# Reading an antibody interface with a DUF1937 protein

The starting design is an antibody Fv, a paired heavy and light variable domain, set against a DUF1937 domain-containing protein from Planctomycetia.

Target sequence: MIYLASPYTHVDADVRESRFDAACLATSTLMRAGLSVYSPIVHSHPLVRYGLPIEWEFWQAHDCEHLRRCDEVVVLTLDGWKASRGVQAETALAIKLDLPIRYLSPLMISNLSGGDDSMSIRPFSQETSI

Starting design: VH: QVQLQESGPGLVKPSETLSLTCTVSGFSIINKRMHWVRQAPGKGLEWLGVIRDSDYPRYNTPFTSRLTISVDTSKNQFSLKLSSVTAADTAVYYCARPIDTSLLHWGQGTLVTVSS VL: EIVLTQSPDFQSVTPKEKVTITCRASQSYFSYMHWYQQKPDQSPKLLIKHNSILESGIPSRFSGSGSGTDFTLTINSLEAEDAATYYCQQYRNGKYTFGQGTKLEIK

This is the structural model for those sequences.
């Protein structure tokens, strides 16, 4: 089970939609490859319209409960991922739980999914070596 | 300095349960991934499974019905039980500690022979 | 479900030769390849992690390369002590998979 960590929170709703779409694309691409994936963003974004907050402080306990049941964390490196409070906290928990952490760029997702380069996904090649 | 040491009976009868313990020193296993790997004589390495805590073991598919991996954090030990053994389960059994997605620290291995 | 296929299964080699061992993954999956050396009656030893990074204390004559499904371990100037069996390994979906091994012997 992969926990797919990615940035979400932003003042601009169009950026939040774009981040949701990127999380959906990454999740579907990995699932086509036979992997089990939990994305907190794919889970939470549809619920915001029903009055739930978007902030990490609200989702923290819920997302951490799911993360504890995963085998690894994969960070989707969308613009702003390094500054994301959620990604930072999820990464810190993964280290505490001794989970492998891998980094997945939007470019890698495009290559795996057949290169659908929609306007909502901005490829970049920033990869953190281990 | 991380050190791993396998221990347990070297001889197990067919249909019985193989039981091994890995004692870890120089490193606390609390919330840490620990692995079992085996190697039949003259054969390749075969991954058996991993545990982080009692609720989250992962087993290689052929072993899911027979294999139990458990942890005792108070003794800094983790254990393997393989039920219903046959001669095909004769192997050197290793415990191992990962680094990211590889295996860096290995025990010396212990030979377990399944024979009447 | 990943299968790692090494080539060759066995090779008889002369000291100072360049030796190349390949590992092919059944699926391309942006997973790192790791390599191990196992000498007779010893535990496996991690040589190379993440396709090409030498583990601490490993001689520089060892190198790794590859991506996608095709990965290579190279020994640039074989020494007698390199007679061993070599394994590739990948991680996928919480599980570890080893190749079948490549045995190197000295002529």
């Amino acid at each position: 089970m992969i926990y797919l960590a990615s940035p979400y929170t932003h003042v601009d709703a169009d950026v939040r939609e774009s981040r949701f779409d990127a999380a959906c694309l990454a999740t579907s691409t990995l699932m086509r490859a036979g992997l089990s994936v939990y994305s907190p963003i794919v889970h939470s974004h549809p619920l915001v319209r029903y009055g739930l907050p978007i902030e990490w402080e609200f989702w923290q306990a819920h997302d951490c409960e799911h993360l504890r049941r995963c085998d690894e964390v994969v960070v989707l490196t969308l613009d702003g991922w390094k500054a994301s409070r959620g990604v930072q906290a999820e990464t810190a928990l993964a280290i505490k739980l001794d989970l492998p952490i891998r980094y997945l760029s939007p470019l890698m997702i495009s290559n795996l999914s057949g290169g659908d380069d929609s306007m909502s996904i901005r490829p970049f090649s920033q990869e953190t070596s281990i | 300095q991380v050190q791993l040491q396998e221990s347990g009976p070297g001889l197990v009868k067919p249909s019985e349960t193989l039981s091994l313990t890995c004692t870890v020193s120089g490193f606390s296993i609390i919330n840490k991934r620990m692995h079992w790997v085996r190697q039949a004589p003259g054969k390749g390495l075969e991954w058996l499974g991993v545990i982080r805590d009692s609720d989250y073991p992962r087993y290689n598919t052929p072993f899911t019905s027979r294999l139990t991996i458990s942890v005792d954090t108070s003794k800094n030990q983790f254990s393997l039980k393989l039920s219903s053994v046959t001669a095909a389960d004769t192997a050197v059994y290793y415990c191992a500690r990962p680094i990211d997605t590889s295996l860096l620290h290995w025990g010396q291995g212990t030979l377990v022979t399944v024979s009447s | 479900e990943i299968v790692l296929t090494q080539s060759p299964d066995f090779q008889s080699v002369t000291p100072k030769e360049k030796v190349t061992i390949t590992c092919r993954a059944s699926q391309s999956y942006f997973s790192y390849m790791h390599w191990y050396q196992q000498k007779p009656d010893q535990s496996p030893k991690l040589l190379i992690k993440h396709n090409s990074i030498l583990e601490s204390g490993i001689p520089s004559r060892f190198s790794g390369s590859g991506s996608g499904t095709d990965f290579t371990l190279t020994i640039n100037s074989l020494e007698a002590e390199d007679a061993a069996t070599y394994y590739c390994q990948q991680y996928r979906n919480g599980k570890y998979t080893f190749g079948q091994g490549t045995k190197l012997e000295i002529k």

Every structure and effect here is predicted, and none comes from measurement. Residues are numbered sequentially along each chain, not by an antibody convention.

The heavy chain supplies the salt bridges: its R33 and R97 pair with target D98, and its R58 with target D71. Heavy R52 hydrogen-bonds to the backbone of target R68 and L97. On the light chain, F30 rests against target L30, L104 and L112, Y29 lies against target L35, and Y91 hydrogen-bonds to target E72. Each trial is compared with the reference, the best design so far.

## 1. Heavy R58→K

Relative to the reference, is the heavy R58→K variant predicted to bind more tightly or more loosely? Neither; it is about level, and arginine stays.

Lysine keeps the salt bridge to target D71 without arginine's close packing there. The pose shifts: heavy R52 loses its hydrogen bond to target L97, while light F30 reaches target M108. The positive charge seems to matter more than the side chain carrying it.

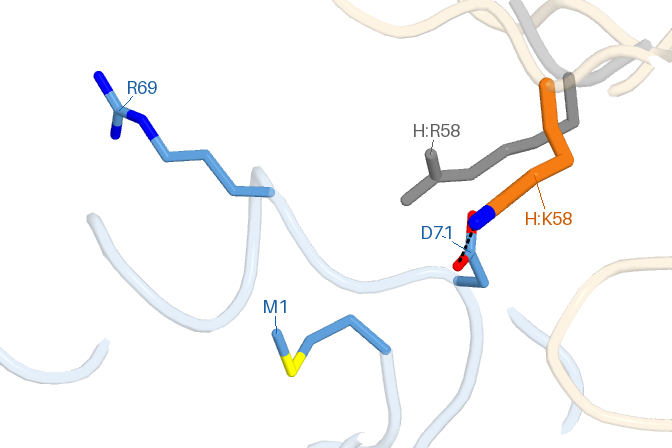
Heavy R58→K beside target R69 and D71, with the old side chain gray, the new one orange and target residues blue. Each close-up shows one of several predicted models, with close polar atoms joined by dashes; only those that persist from model to model count as bonds in the text.

## 2. Heavy R33→Y

What is the computed verdict on heavy R33→Y? Strongly detrimental, so the edit is dropped.

Arginine holds target D98 through a salt bridge and backbone hydrogen bonds, and also leans on target P100. With tyrosine, the complex cannot be placed reliably, so there are no new contacts to read. A rigid, neutral ring is probably a poor substitute beside this acidic loop residue.

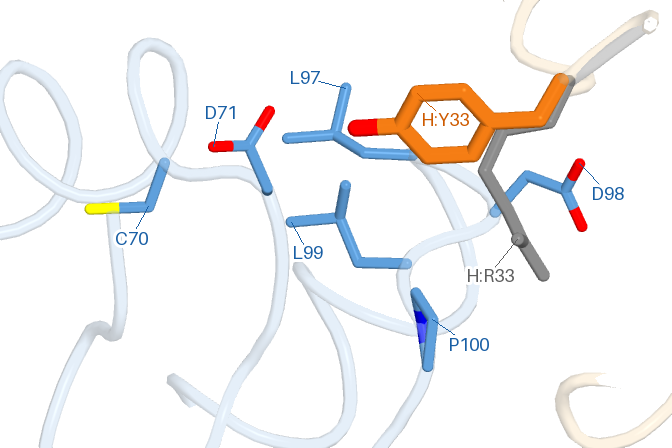
Heavy R33→Y, laid onto the reference pose, near target L97, D98 and P100.

## 3. Heavy D100→V

What is the predicted binding consequence of heavy D100→V? Decline. Aspartate stays.

Aspartate only grazes target P100 and I101, whereas valine sits against that proline. The pose shifts, adding a salt bridge from heavy D53 to target R68 and contact between light F30 and target R102. But heavy R52 loses its hydrogen bond to target L97, light Y91 loses its bond to target E72, and heavy Y56 leaves target R69. These losses may outweigh the gains.

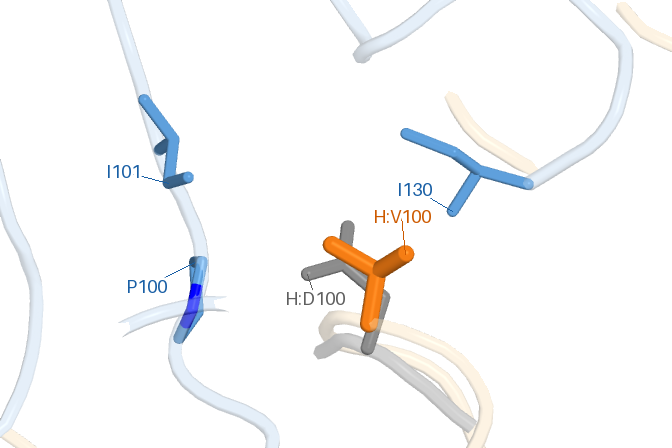
Heavy D100→V beside target P100 and I101.

## 4. Heavy R58→Y

Is the heavy R58→Y variant modelled as a tighter or a looser binder? Much looser, and the reference stands.

No dependable pose emerges. Tyrosine cannot reproduce arginine's salt bridge to target D71, and since lysine is tolerated here, the missing charge is a likely cause, perhaps with the ring's bulk.

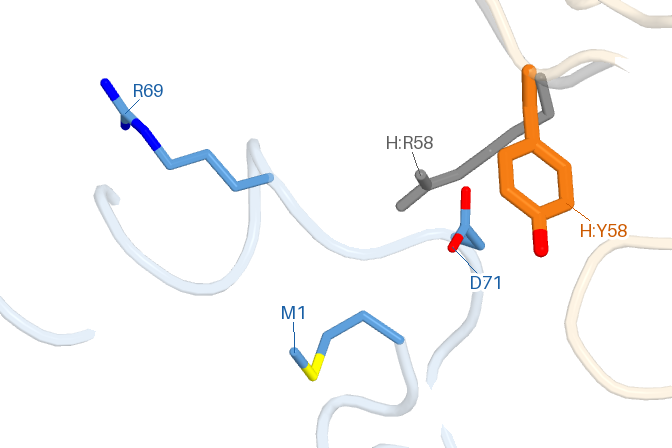
Heavy R58→Y, laid onto the reference pose, near target R69 and D71.

## 5. Heavy R33→V

How do the predictions judge heavy R33→V? Detrimental, so arginine remains.

Valine still touches target D98 and hydrogen-bonds to it through its own backbone, but the salt bridge, the bond to that residue's backbone and the contact with target P100 disappear. Heavy N31 gains contact with target L97, while heavy R52, light F30 and light N93 each lose some hold. With tyrosine also failing, this position appears to need arginine's reach and charge.

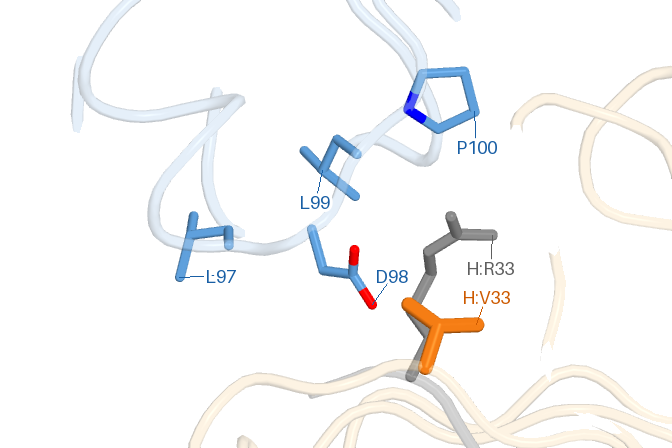
Heavy R33→V beside target L97, D98, L99 and P100.

## 6. Light Y91→F

Which word describes the expected effect of light Y91→F on binding? Improvement. This variant becomes the reference.

Removing the hydroxyl removes the hydrogen bond to target E72. The pose shifts, the ring now lies against both target D71 and E72, and light N93 leaves target L35. A hydrogen bond must repay the cost of stripping water from its partners, and here a better-seated ring may be worth more.

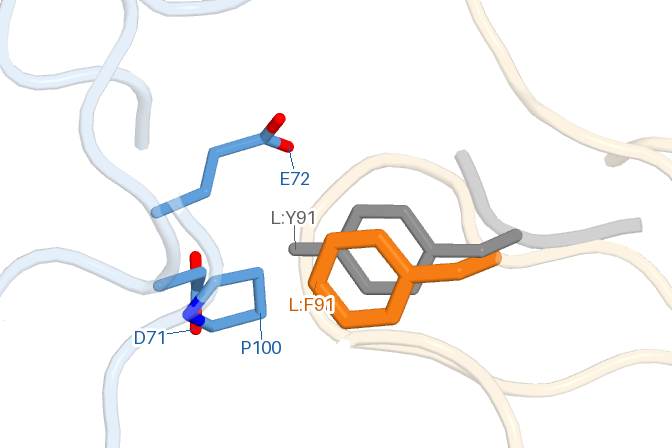
Light Y91→F beside target D71, E72 and P100.

## 7. Heavy P57→I and light Y29→F

With heavy P57→I and light Y29→F together, is predicted binding tighter or looser? Tighter, and both edits are carried forward.

In the reference, light Y29 touches target L35 and hydrogen-bonds to target E72. In the shifted pose, phenylalanine instead meets target L30 and A33, a nonpolar helical surface suited to a plain ring. Heavy R52 also escapes the nearby positive charge of target R68. Heavy position 57 has no lasting target contact either way, but replacing proline could alter its loop, so neither edit alone earns the credit.

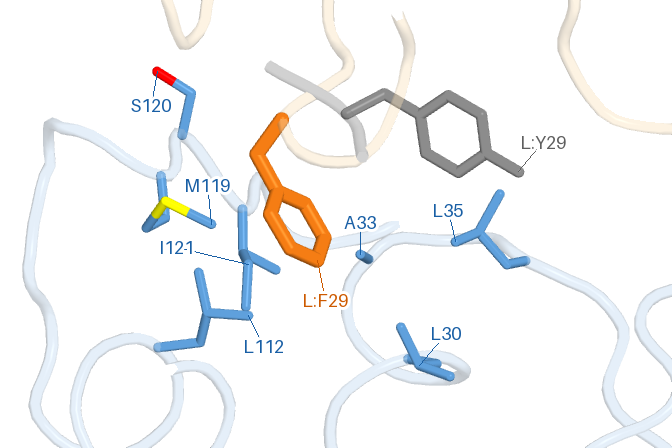
Light Y29→F among target L30, A33, L35 and L112.

## 8. Light Y96→F

What is the modelled verdict on light Y96→F? Neutral, and tyrosine is kept.

Neither ring makes a lasting contact with the target, so this hydroxyl probably has little to contribute to the interface.

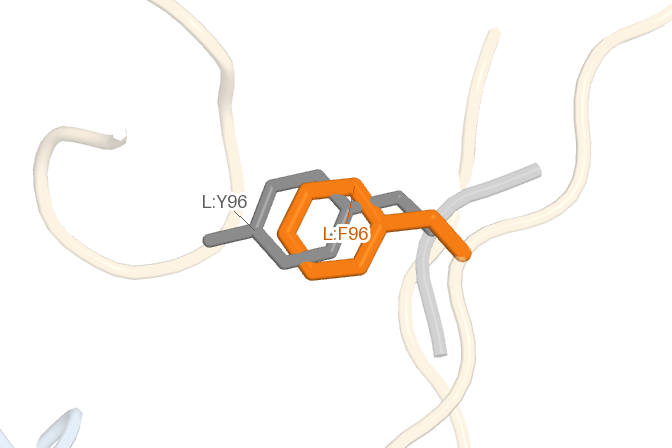
Light Y96→F, with no target residue near enough to draw.

## 9. Heavy D55→G and light F91→H

What do heavy D55→G and light F91→H mean for predicted binding? Decline, and a large one. Both are dropped.

Histidine only brushes target D71 and E72, where phenylalanine sits snugly. Glycine gives up aspartate's faint contact with target R68. Poorer ring packing, a more flexible heavy loop, or both could be responsible; this trial cannot separate them.

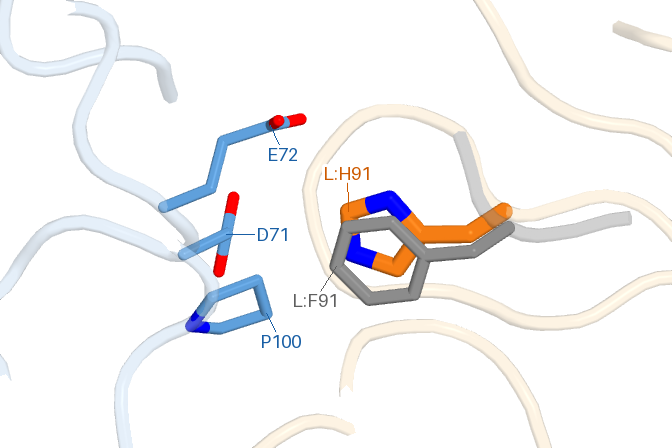
Light F91→H beside target D71, E72 and P100.

## 10. Heavy R52→F

Should we expect the heavy R52→F variant to bind more tightly or more loosely? More loosely, so arginine stays.

The ring contacts target L97 and D98 but cannot donate arginine's hydrogen bonds to the backbone of target R68 and L97. Heavy R33 trades contact with target P100 for target L97 and L99, and both heavy R33 and R97 lose their salt bridges to target D98. The damage seems to spread through the neighbouring polar network.

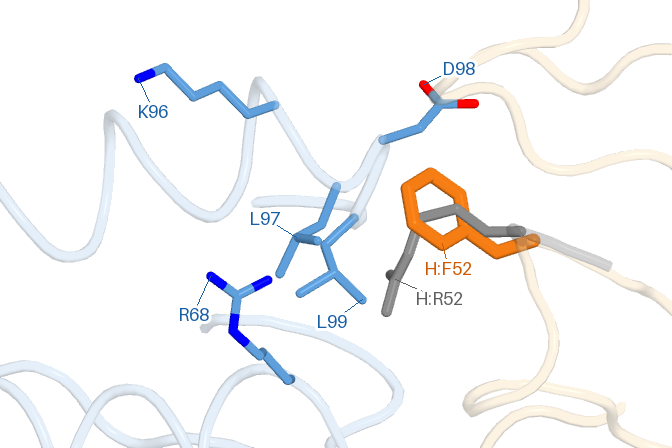
Heavy R52→F near target R68, L97 and D98.

## 11. Light Q27→V

What verdict does computation give on light Q27→V? Neutral; the reference is unchanged.

Glutamine skims target A33, and valine has no steady partner. Light N93 gains contact with target L35 and hydrogen bonds to the backbone of target G34 and S36, yet these bring no clear advantage.

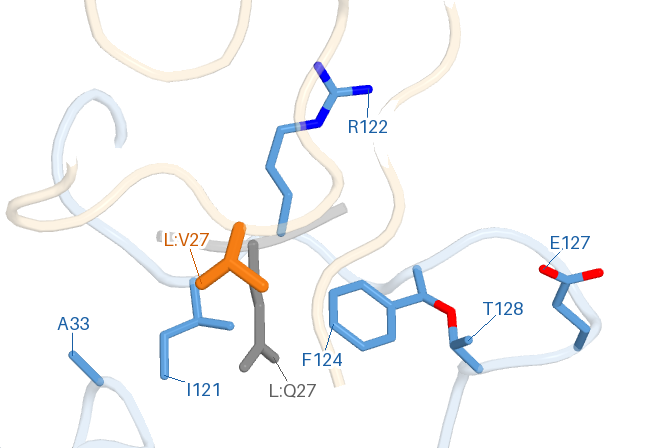
Light Q27→V near target A33, I121 and R122.

## 12. Light Q27→Y

What change in binding is predicted for light Q27→Y? None, or nearly none. Glutamine stays.

Tyrosine exchanges the faint contact with target A33 for packing against target P123, and in the shifted pose light N93 hydrogen-bonds to the backbone of target G34. Such different side chains faring alike suggests a permissive position at the rim.

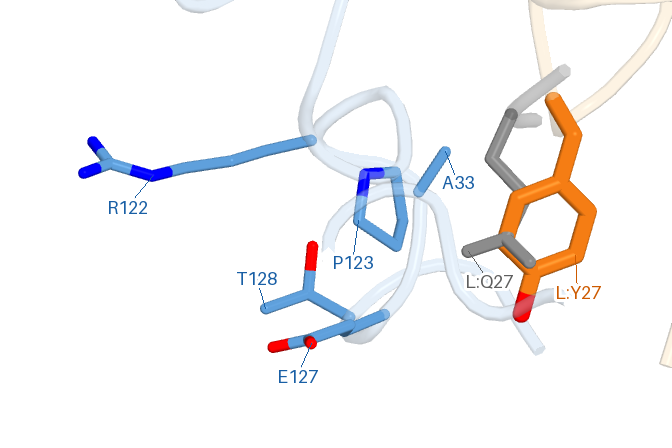
Light Q27→Y near target A33, R122 and P123.

## 13. Heavy R52→W

Against the reference, is the heavy R52→W variant computed to bind more tightly or more loosely? Far more loosely, and it is set aside.

Tryptophan keeps contact with target L97 but loses arginine's hydrogen bonds to the target backbone. Heavy R33 again moves toward target L97 and L99, giving up target P100 and its salt bridge to target D98. Both aromatic edits thus disturb the same network, though the contacts do not explain why tryptophan fares worse.

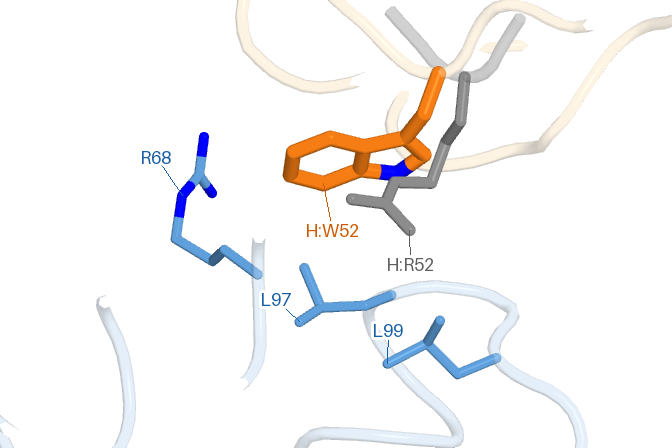
Heavy R52→W near target R68, L97 and L99.

## 14. Heavy D100→S and heavy L104→D

What is the predicted verdict on heavy D100→S with heavy L104→D? Detrimental; neither is kept.

Serine, like aspartate, only grazes target P100, and heavy position 104 has no steady target contact before or after. Yet heavy R97 loses its salt bridge to target D98. Either edit might reshape the loop that presents this arginine.

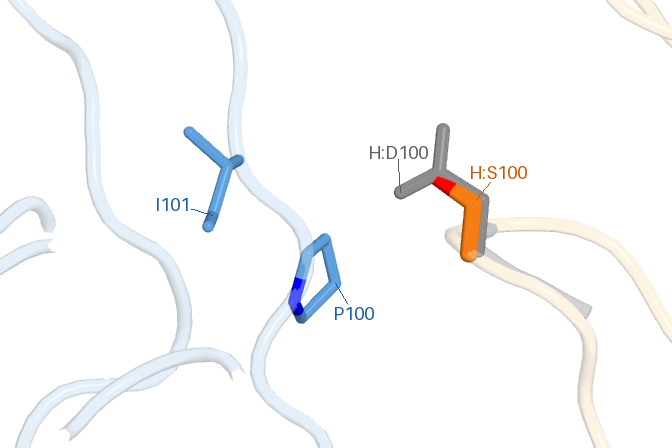
Heavy D100→S beside target P100 and I101.

## 15. Heavy S54→P

Which word sums up the modelled binding effect of heavy S54→P? Improvement, and the edit joins the reference.

Neither serine nor proline holds the target directly. Next door, however, heavy D55 now lies against target R69 and forms a salt bridge with it, although heavy R52 again approaches the like-charged target R68. Proline restricts the backbone and may hold the loop in a shape that favors the new pairing.

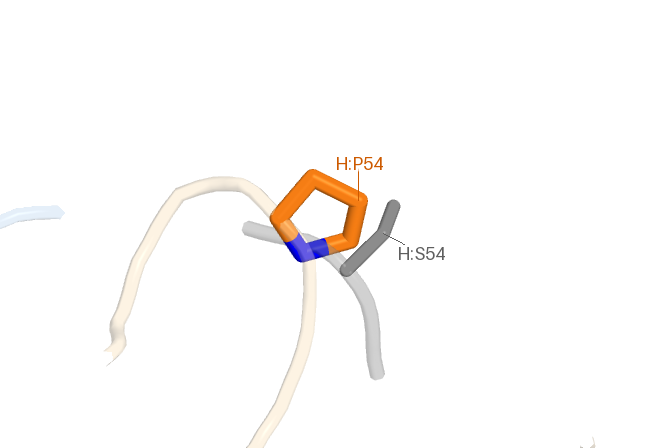
Heavy S54→P, with no target residue near enough to draw.

## What this target wants from a binder

The best design combines light Y91→F, light Y29→F, heavy P57→I and heavy S54→P. It is predicted to bind far better than the start, with a confidently modelled interface.

Final design: VH: QVQLQESGPGLVKPSETLSLTCTVSGFSIINKRMHWVRQAPGKGLEWLGVIRDPDYIRYNTPFTSRLTISVDTSKNQFSLKLSSVTAADTAVYYCARPIDTSLLHWGQGTLVTVSS VL: EIVLTQSPDFQSVTPKEKVTITCRASQSFFSYMHWYQQKPDQSPKLLIKHNSILESGIPSRFSGSGSGTDFTLTINSLEAEDAATYYCQQFRNGKYTFGQGTKLEIK

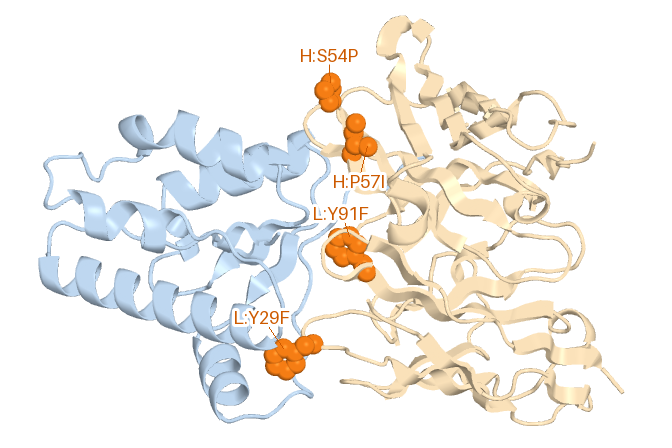
The whole final complex, with the target pale blue, the binder pale orange and side chains that differ from the start as orange spheres.

The predictions favor positive side chains facing the target's acidic loop residues: heavy R33 and R97 at target D98, and arginine or lysine at heavy 58 for target D71. They also favor arginine at heavy 52, bonding to the target backbone, and proline at heavy 54, with heavy D55 paired to target R69.

On the light chain they favor nonpolar rings. Light F91 lies against target D71, while light F29 and F30 cover the hydrophobic patch around target L30, A33, L35 and L112, although light F29 is tested only alongside heavy I57. Light positions 27 and 96 tolerate the edits tried without benefit.

The predictions argue against aromatic replacements at heavy 33, 52 and 58, and against valine at heavy 33 or 100. They also disfavor heavy G55 combined with light H91, and heavy S100 combined with heavy D104. Above all, they favor keeping the heavy chain's salt bridges to target D71 and D98, whose loss no added packing here makes good.